Designing a nanobody against Arabidopsis THO6

The starting design is a nanobody of 119 residues that finds no well-defined position on its target, THO complex subunit 6 (THO6) from Arabidopsis thaliana. All structures and outcomes here are computed, so verdicts on binding describe modelled interfaces that no experiment has tested.

Target sequence: MYGDATNWNEDEYRESILKEREIETRTVFRTAWAPPARISNPDAFVVASSDGTLAFHSLNSLVSQSASFGYSKGQDVMVAEPERVVRAHEGPAYDVKFYGEDEDALLLSCGDDGRVRGWKWREFAESDVSLHLKENHLKPLLELINPQHKGPWGALSPMPEINAMSVDPQSGSVFTAAGDSCAYCWDVESGKIKMTFKGHSDYLHTVVSRSSASQILTGSEDGTARIWDCKTGKCVKVIGSQDKKSRLRVSSMALDGSESWLVCGQGKNLALWNLPASECVQTIPIPAHVQDVMFDEKQILTVGAEPLLRRFDLNGALLSQIHCAPCSVFSISLHPAGVVAVGGYGGIVDVISQFGSHLCTFRSSSL

Starting nanobody: DVQLVESGGGLVQAGGSLRLSCAASGFTFSRYAMYWGRQAPGKGREWVSGISYSGSSTYYASSVKGRFTISRDNAKNTLYLQMNNLKPEDTALYYCARWLSGRYEFDYWGQGTQVTVSS

In silico complex, binder last:
Amino acid sequence: MYGDATNWNEDEYRESILKEREIETRTVFRTAWAPPARISNPDAFVVASSDGTLAFHSLNSLVSQSASFGYSKGQDVMVAEPERVVRAHEGPAYDVKFYGEDEDALLLSCGDDGRVRGWKWREFAESDVSLHLKENHLKPLLELINPQHKGPWGALSPMPEINAMSVDPQSGSVFTAAGDSCAYCWDVESGKIKMTFKGHSDYLHTVVSRSSASQILTGSEDGTARIWDCKTGKCVKVIGSQDKKSRLRVSSMALDGSESWLVCGQGKNLALWNLPASECVQTIPIPAHVQDVMFDEKQILTVGAEPLLRRFDLNGALLSQIHCAPCSVFSISLHPAGVVAVGGYGGIVDVISQFGSHLCTFRSSSL
Amino acid sequence: DVQLVESGGGLVQAGGSLRLSCAASGFTFSRYAMYWGRQAPGKGREWVSGISYSGSSTYYASSVKGRFTISRDNAKNTLYLQMNNLKPEDTALYYCARWLSGRYEFDYWGQGTQVTVSS
């Protein structure tokens, strides 16, 4: 019955945090389940980290490693070897998404270097090419590069980072949320920008596609979310306060399956919107800063600057609360089978069953 | 509220070195890209060097590339410019500036520190 979670205490927790602060600590910014080539078994997922790497892990392999791992009293989190790791970005990798279906999908990543890079998932997932070489010789099939802008004194802008991506499955478009306060729609084949979404006054944290309406939604440090028409590039609605005193960044957003419900993580609140009614129907206070949200049907999953995965219904009632190994959690990834991966500080990933039990907890090994 | 205070200028002979510092306050320094610019007597302002908010990317004007090095210490809220192999044409008032990404401009800069390179 006794595991690391049952032996938790403040002194051990404090020591863990101090180690992370004393050593340049990796952070997992995003996890993503690979496309379900087999519907019934979650297995492959990718971890994007602050060191600029993407790491492929197999859940089956991780469970096997965990079963054979020699835990002892006071033992730290298992360090797992990935099936594959590549250096995708200079600086942090902030997001990963899959473009397409099955083995033919592209694995897309974006990061602090202002680039989106893409690999064939089949080639990335096979072991025979890059395991022989410490330095990855597998070149990306795709590279999208944010524009730099002219400024005063003859300066060029810094390369704007890319904080988030969304793939619209109906149009096949890729959208990016950038540090230059713009979102972009990209033509994947040409690598060119098809549309620019300009109007926010500070950098963007998040972008979500709303396929049914040919729209995207963006969330910004400026305290607003915006809804944009993808065909015209025009902003059709501004959500949230532009008042300086009440300005709280919109850190994360998600749509439900009907694309009628929007949840926004804004400061220490979840704001729930019914989009057809253009109405905020609920605000749910959260004890810690919200860092990611998503829908599981009509339920809201959220993580933040605390070691908890919380679940709410549309009325704001807390349905469950599960302790997570990372002390601050940046990513929720839900597999259709109900298995959840969360990742955060310390390079730690927790994989949680549909019933709330921990399937494995690990620290992804890095380069 | 935003303050940028440059220091480290002075008189130096050609071929010499100087290190400029810029102390930042009144804002979250680590969230902004920062630049050095300069203005020579009788000329307009020109950019010298820039650095991303994390320090991972650096940019240099062609006239100083290879001779100047920009860096930052986000824990100390300080921007630096190491200037080596100085030339008389580097004589200028040097400014640090905060980049405003939403408008592609500098929104704040300091009063500057004078660098004079004698031949």

Numbering is sequential along each chain, not by an antibody scheme, and residues are the nanobody's unless identified as the target's. Each mutant is built from and compared with the parent, the best design so far.

1. What happens on changing Tyr59 to Ala in CDR2? Prediction: binding is essentially unchanged, and the parent stays. The nanobody lacks a reliable placement with or without the aromatic ring, so there are no contacts to interpret.

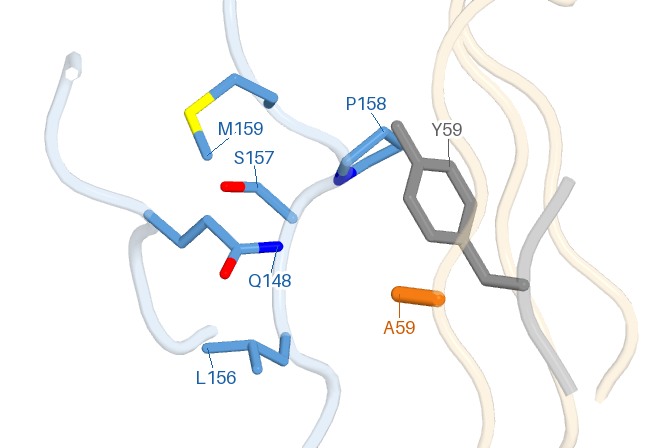
Tyr59 to Ala, with the old side chain gray, the new one orange and target residues, including Pro158 and Met159, blue. In every panel, a dashed line is a polar contact in that particular model; some don't hold up in repeat predictions, and the text doesn't count them.

2. How does Trp99 to Tyr in CDR3 fare? Prediction: the mutant underperforms in silico, so Trp99 remains. Tyrosine offers a smaller aromatic surface, but neither design settles into a position that could explain the loss.

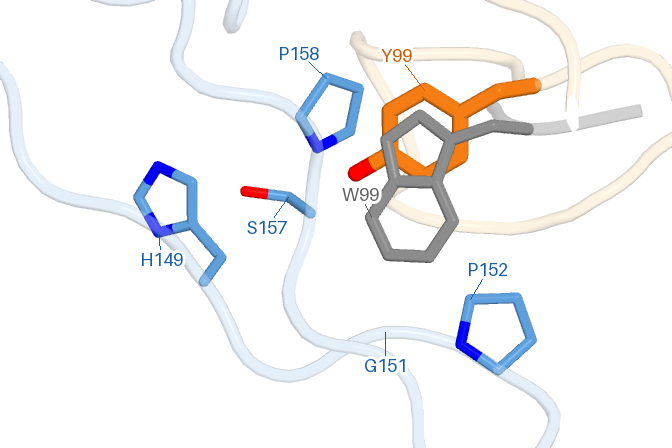
Trp99 to Tyr, with target His149, Gly151, Pro152 and Ser157.

3. What does Arg103 to Asp, a charge reversal in CDR3, do? Prediction: it is expected to improve binding, and this mutant becomes the parent. The nanobody now takes a definite position, yet Asp103 makes no lasting contact with the target, so direct interactions do not explain the gain.

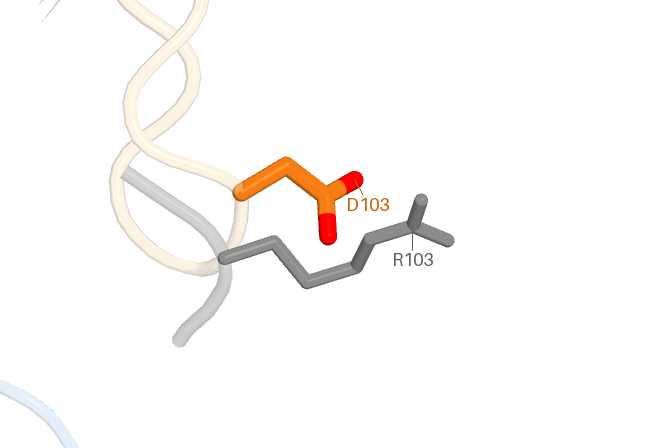
Arg103 to Asp, with no target residue near enough to draw.

4. What follows from Ser57 to Arg in CDR2, with Arg98 to Lys and Leu100 to Arg in CDR3? Prediction: the set is harmless but brings no advantage, and is not kept. Where Ser57 had no stable partner, Arg57 forms a salt bridge with target Glu90 and rests against target Asp113. Positions 98 and 100 engage nothing consistently before or after. A new charge pair does not guarantee a better design.

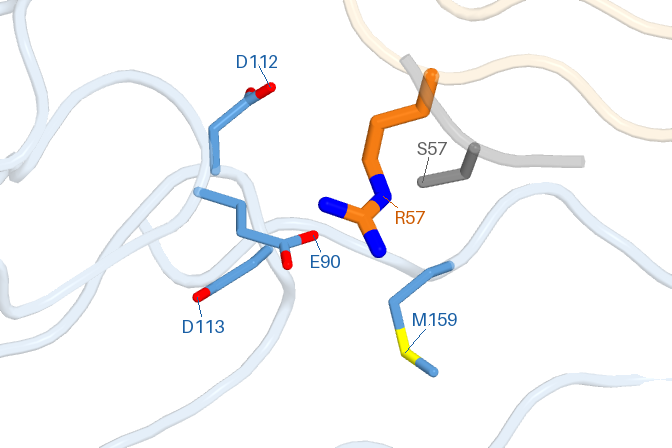
Ser57 to Arg, with target Glu90, Asp112 and Asp113.

5. What about Ser57 to Arg with Leu100 to Lys? Prediction: the mutant matches the parent in silico and is set aside. Both positions go from idle to paired with acids, Arg57 with target Glu90 and Asp113, and Lys100 with target Asp202. However, Arg57 also lies near target Arg115, and the nanobody's Arg31 approaches target Arg249, so repulsion may offset the attraction.

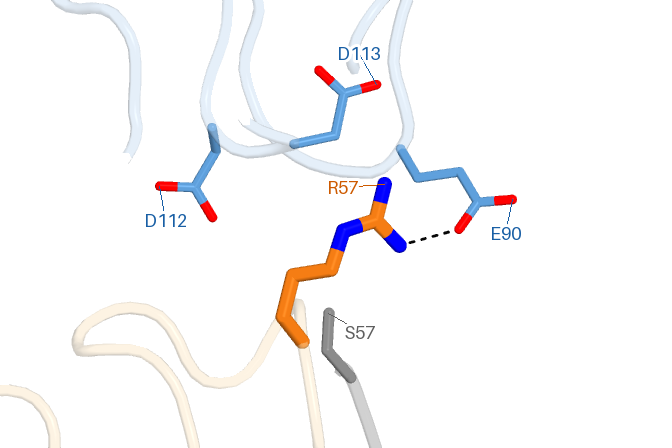
Ser57 to Arg beside target Glu90, Asp112 and Asp113.

6. How does Gly50 to Ser combine with Ser57 to Arg in CDR2? Prediction: the pair is neutral, and the parent stays. Neither position had a lasting contact before. Now Ser50 hydrogen-bonds to the backbone of target Leu156, and Arg57 pairs with target Asp112. The nanobody shifts, though, and its Tyr35, Trp47 and Tyr59 lose hydrogen bonds to the target backbone, which suggests an even trade.

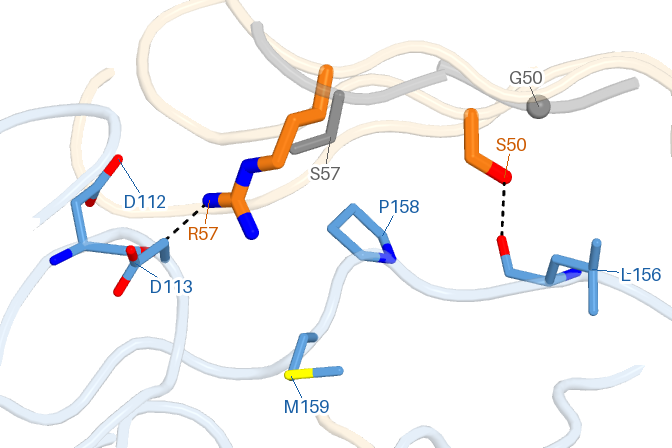
Ser57 to Arg and Gly50 to Ser, with target Asp112, Asp113 and Leu156.

7. What if Ser57 to Arg and Leu100 to Lys come with Ser101 to Thr in CDR3? Prediction: this mutant outperforms the parent in silico, and all three mutations carry forward. Arg57 pairs with target Glu90, while Lys100 has no stable partner. Ser101 only grazed target Gly179, whereas Thr101 sits against target Asp180. Mutant 5 differs only at 101, so threonine makes the difference in this background, perhaps because its extra methyl group gives a closer fit.

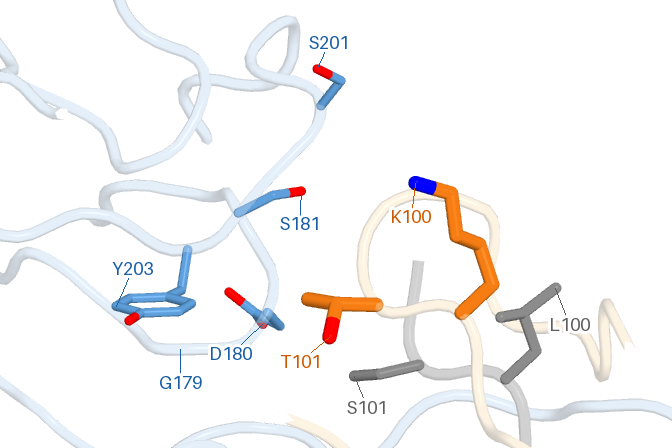
Ser101 to Thr and Leu100 to Lys, with target Gly179, Asp180 and Ser201.

8. What is the effect of Ala33 to Thr in CDR1 with Thr101 to Ser? Prediction: the pair is expected to impair binding severely and is dropped. Residue 33 touches target Pro158 either way, while Ser101 trades packing against target Asp180 for a hydrogen bond to the backbone of target Gly179. Tyr35, Trp47 and Tyr53 also lose contacts. Removing the methyl at 101 probably contributes, but a branched side chain at 33 may disturb its neighbours too.

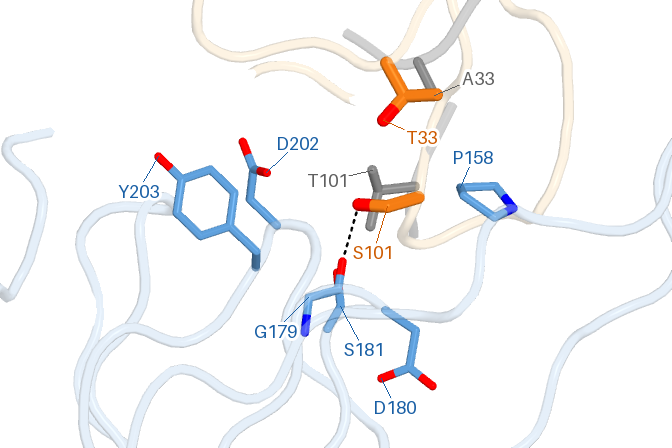
Thr101 to Ser and Ala33 to Thr, with target Pro158, Gly179 and Asp180.

9. How do Thr28 to Asp in CDR1, Ser54 to Lys in CDR2 and Thr101 to Gln fare together? Prediction: they leave modelled binding about level and are not kept. Position 28 stays uninvolved. Ser54 brushed target Asp112, whereas Lys54 hydrogen-bonds to target Tyr94, and the nanobody's Tyr53 loses its bonds to both. Gln101 gives up packing against target Asp180 to bond with the backbone of target Gly179. Gains and losses appear to cancel.

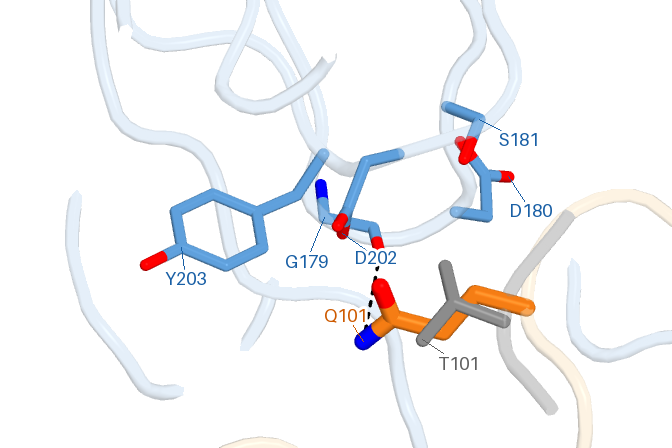
Thr101 to Gln, with target Gly179, Asp180 and Asp202.

10. What comes of Ser62 to Asp in the framework, Lys100 to Ser and Thr101 to Lys? Prediction: the combination is harmless, without displacing the parent. Positions 62 and 100 have no lasting contacts in either design. The long lysine at 101 leaves target Asp180 for a salt bridge with target Asp202, and Arg57 gains one with target Asp112. Tyr53 loses hydrogen bonds and packing, which may balance these additions.

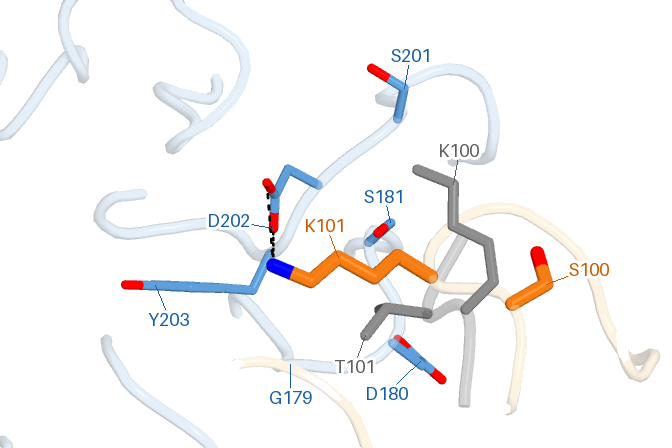
Thr101 to Lys and Lys100 to Ser, with target Asp180, Ser181 and Asp202.

11. What if Thr28 to Asp and Ser54 to Lys accompany Thr101 to Tyr? Prediction: the set is harmful, and the parent stays. Asp28 is uninvolved, and Lys54 bonds to target Tyr94 and Asp112. Tyr101 keeps threonine's contact with target Asp180 and reaches target Pro158, but Arg31 loses its salt bridge to target Glu221. Only residue 101 differs from mutant 9, suggesting that a bulky, rigid ring suits this spot less than a flexible chain.

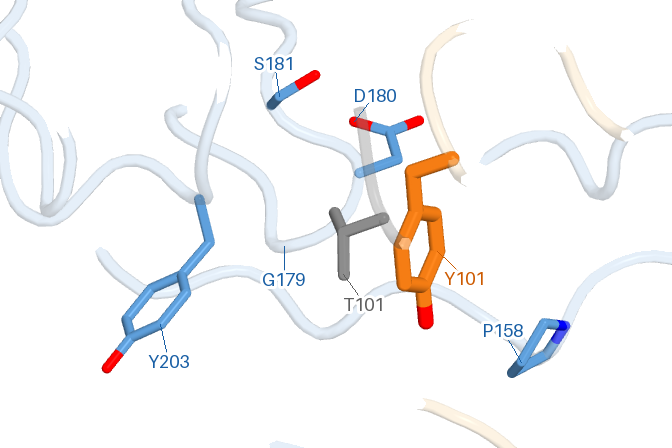
Thr101 to Tyr, with target Pro158, Asp180 and Tyr203.

12. What happens when Ala33 to His and the CDR2 mutation Ser52 to Lys join Ser62 to Asp, Lys100 to Ser and Thr101 to Lys? Prediction: together they are helpful, and all five carry forward. Ser52 had no stable partner, but Lys52 forms salt bridges with target Asp112 and Glu161 and hydrogen bonds to the backbone of target Asp112 and Met159. His33 lies against target Pro158 as alanine did, Lys101 pairs with target Asp202, and positions 62 and 100 remain idle. Comparison with mutant 10 credits His33 and Lys52 jointly. Lysine seems the likelier driver, since its amine suits this cluster of acids and backbone carbonyls.

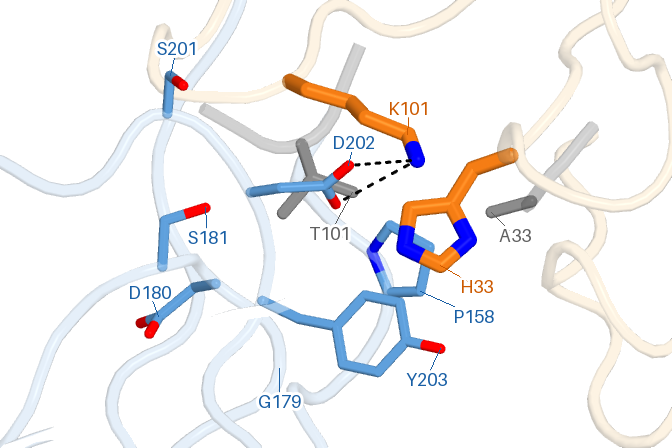
Thr101 to Lys and Ala33 to His, with target Pro158, Asp180 and Asp202.

13. How does the design respond to Lys52 to Ser with Ser100 to Gly? Prediction: it underperforms in silico, so both mutations are discarded. Ser52 retains none of lysine's contacts, and Arg57 loses its salt bridges to target Glu90 and Asp112. Position 100 has no partner either way. This supports a role for Lys52, although glycine may also loosen CDR3.

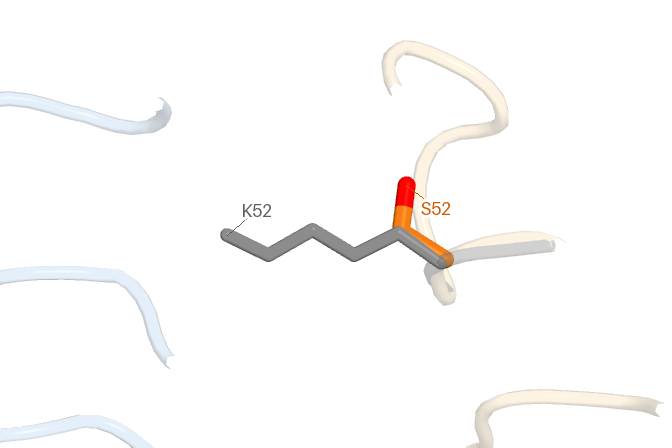
Lys52 to Ser, with the old nanobody laid onto the new pose and no target residue near enough to draw.

14. What do Gly26 to Glu in CDR1 and Glu105 to Thr in CDR3 do? Prediction: they make little difference, and the parent stays. Position 26 remains out of contact, while Thr105 rests on target Pro152, which glutamate only skimmed. Thr28 and Phe29 gain contacts near the target's N-terminus, but Lys52 and Tyr53 lose hydrogen bonding, possibly cancelling any benefit.

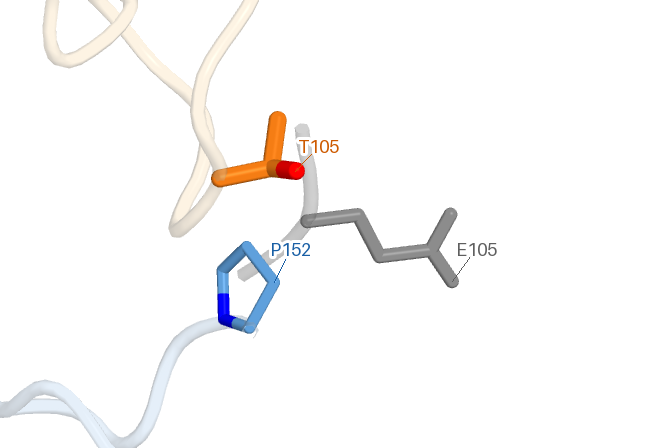
Glu105 to Thr, with target Pro152.

15. What results from Lys101 to His with Phe106 to Tyr in CDR3? Prediction: the pair is strongly harmful to modelled binding and is dropped. His101 touches target Asp202 and Tyr203, but a hydrogen bond replaces the salt bridge to the aspartate. Tyr106 keeps phenylalanine's contacts with target Pro152 and Trp153, while Tyr35, Trp47 and Lys52 lose contacts along that loop. Either the shorter, mostly neutral histidine or the added hydroxyl could be responsible.

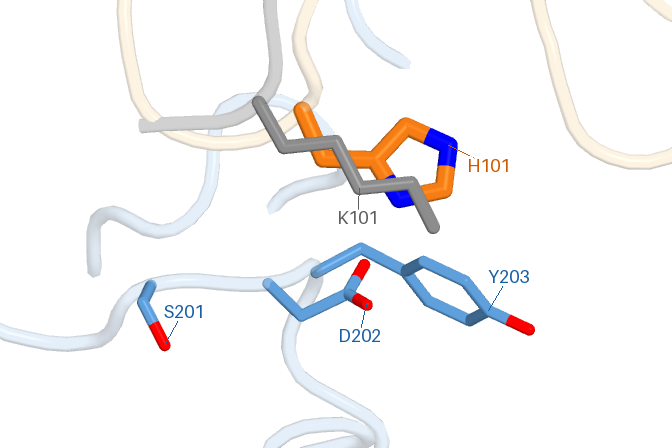
Lys101 to His, with target Ser201, Asp202 and Tyr203.

The best design overall is mutant 12, which far outperforms the start in silico, though its interface is predicted with only moderate confidence. Relative to the start it carries Ala33 to His, Ser52 to Lys, Ser57 to Arg, Ser62 to Asp, Leu100 to Ser, Ser101 to Lys and Arg103 to Asp.

Final nanobody: DVQLVESGGGLVQAGGSLRLSCAASGFTFSRYHMYWGRQAPGKGREWVSGIKYSGSRTYYADSVKGRFTISRDNAKNTLYLQMNNLKPEDTALYYCARWSKGDYEFDYWGQGTQVTVSS

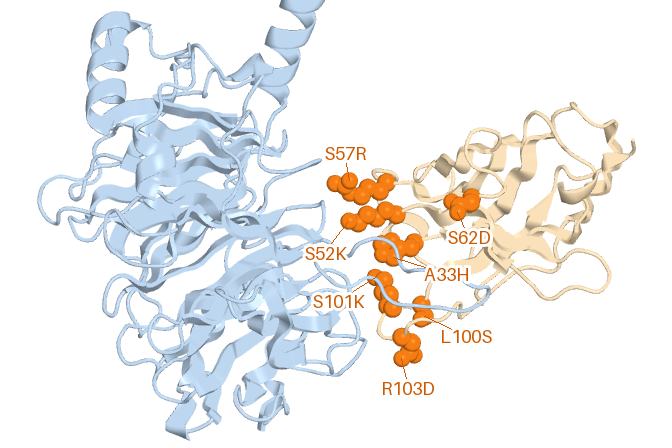
The final complex, with the target pale blue, the nanobody pale orange and side chains that differ from the start as orange spheres.

The predictions favor an aromatic surface around the target loop from His149 to Met159. The nanobody's Trp47, Tyr95, Phe106 and Trp109 gather around target Trp153, while His33, Tyr35 and Tyr59 meet target Pro158, and Trp99 lies against target Gly151 and Ser157. Tyr35, Trp47 and Tyr59 also hydrogen-bond to the loop's backbone.

Around this core, the predictions favor long, positive side chains facing acids: Lys52 for target Asp112 and Glu161, Arg57 for target Glu90 and Asp112, and Arg31 for target Asp202 and Glu221. Position 101 accommodates either threonine against target Asp180 or lysine reaching target Asp202. At 103, aspartate is preferred to arginine despite having no lasting contact.

The predictions argue against tyrosine at 99 or 101, and against three pairs: Thr33 with Ser101, Ser52 with Gly100, and His101 with Tyr106. They also favor preserving existing contacts while adding new ones, since extra salt bridges often bring no net gain.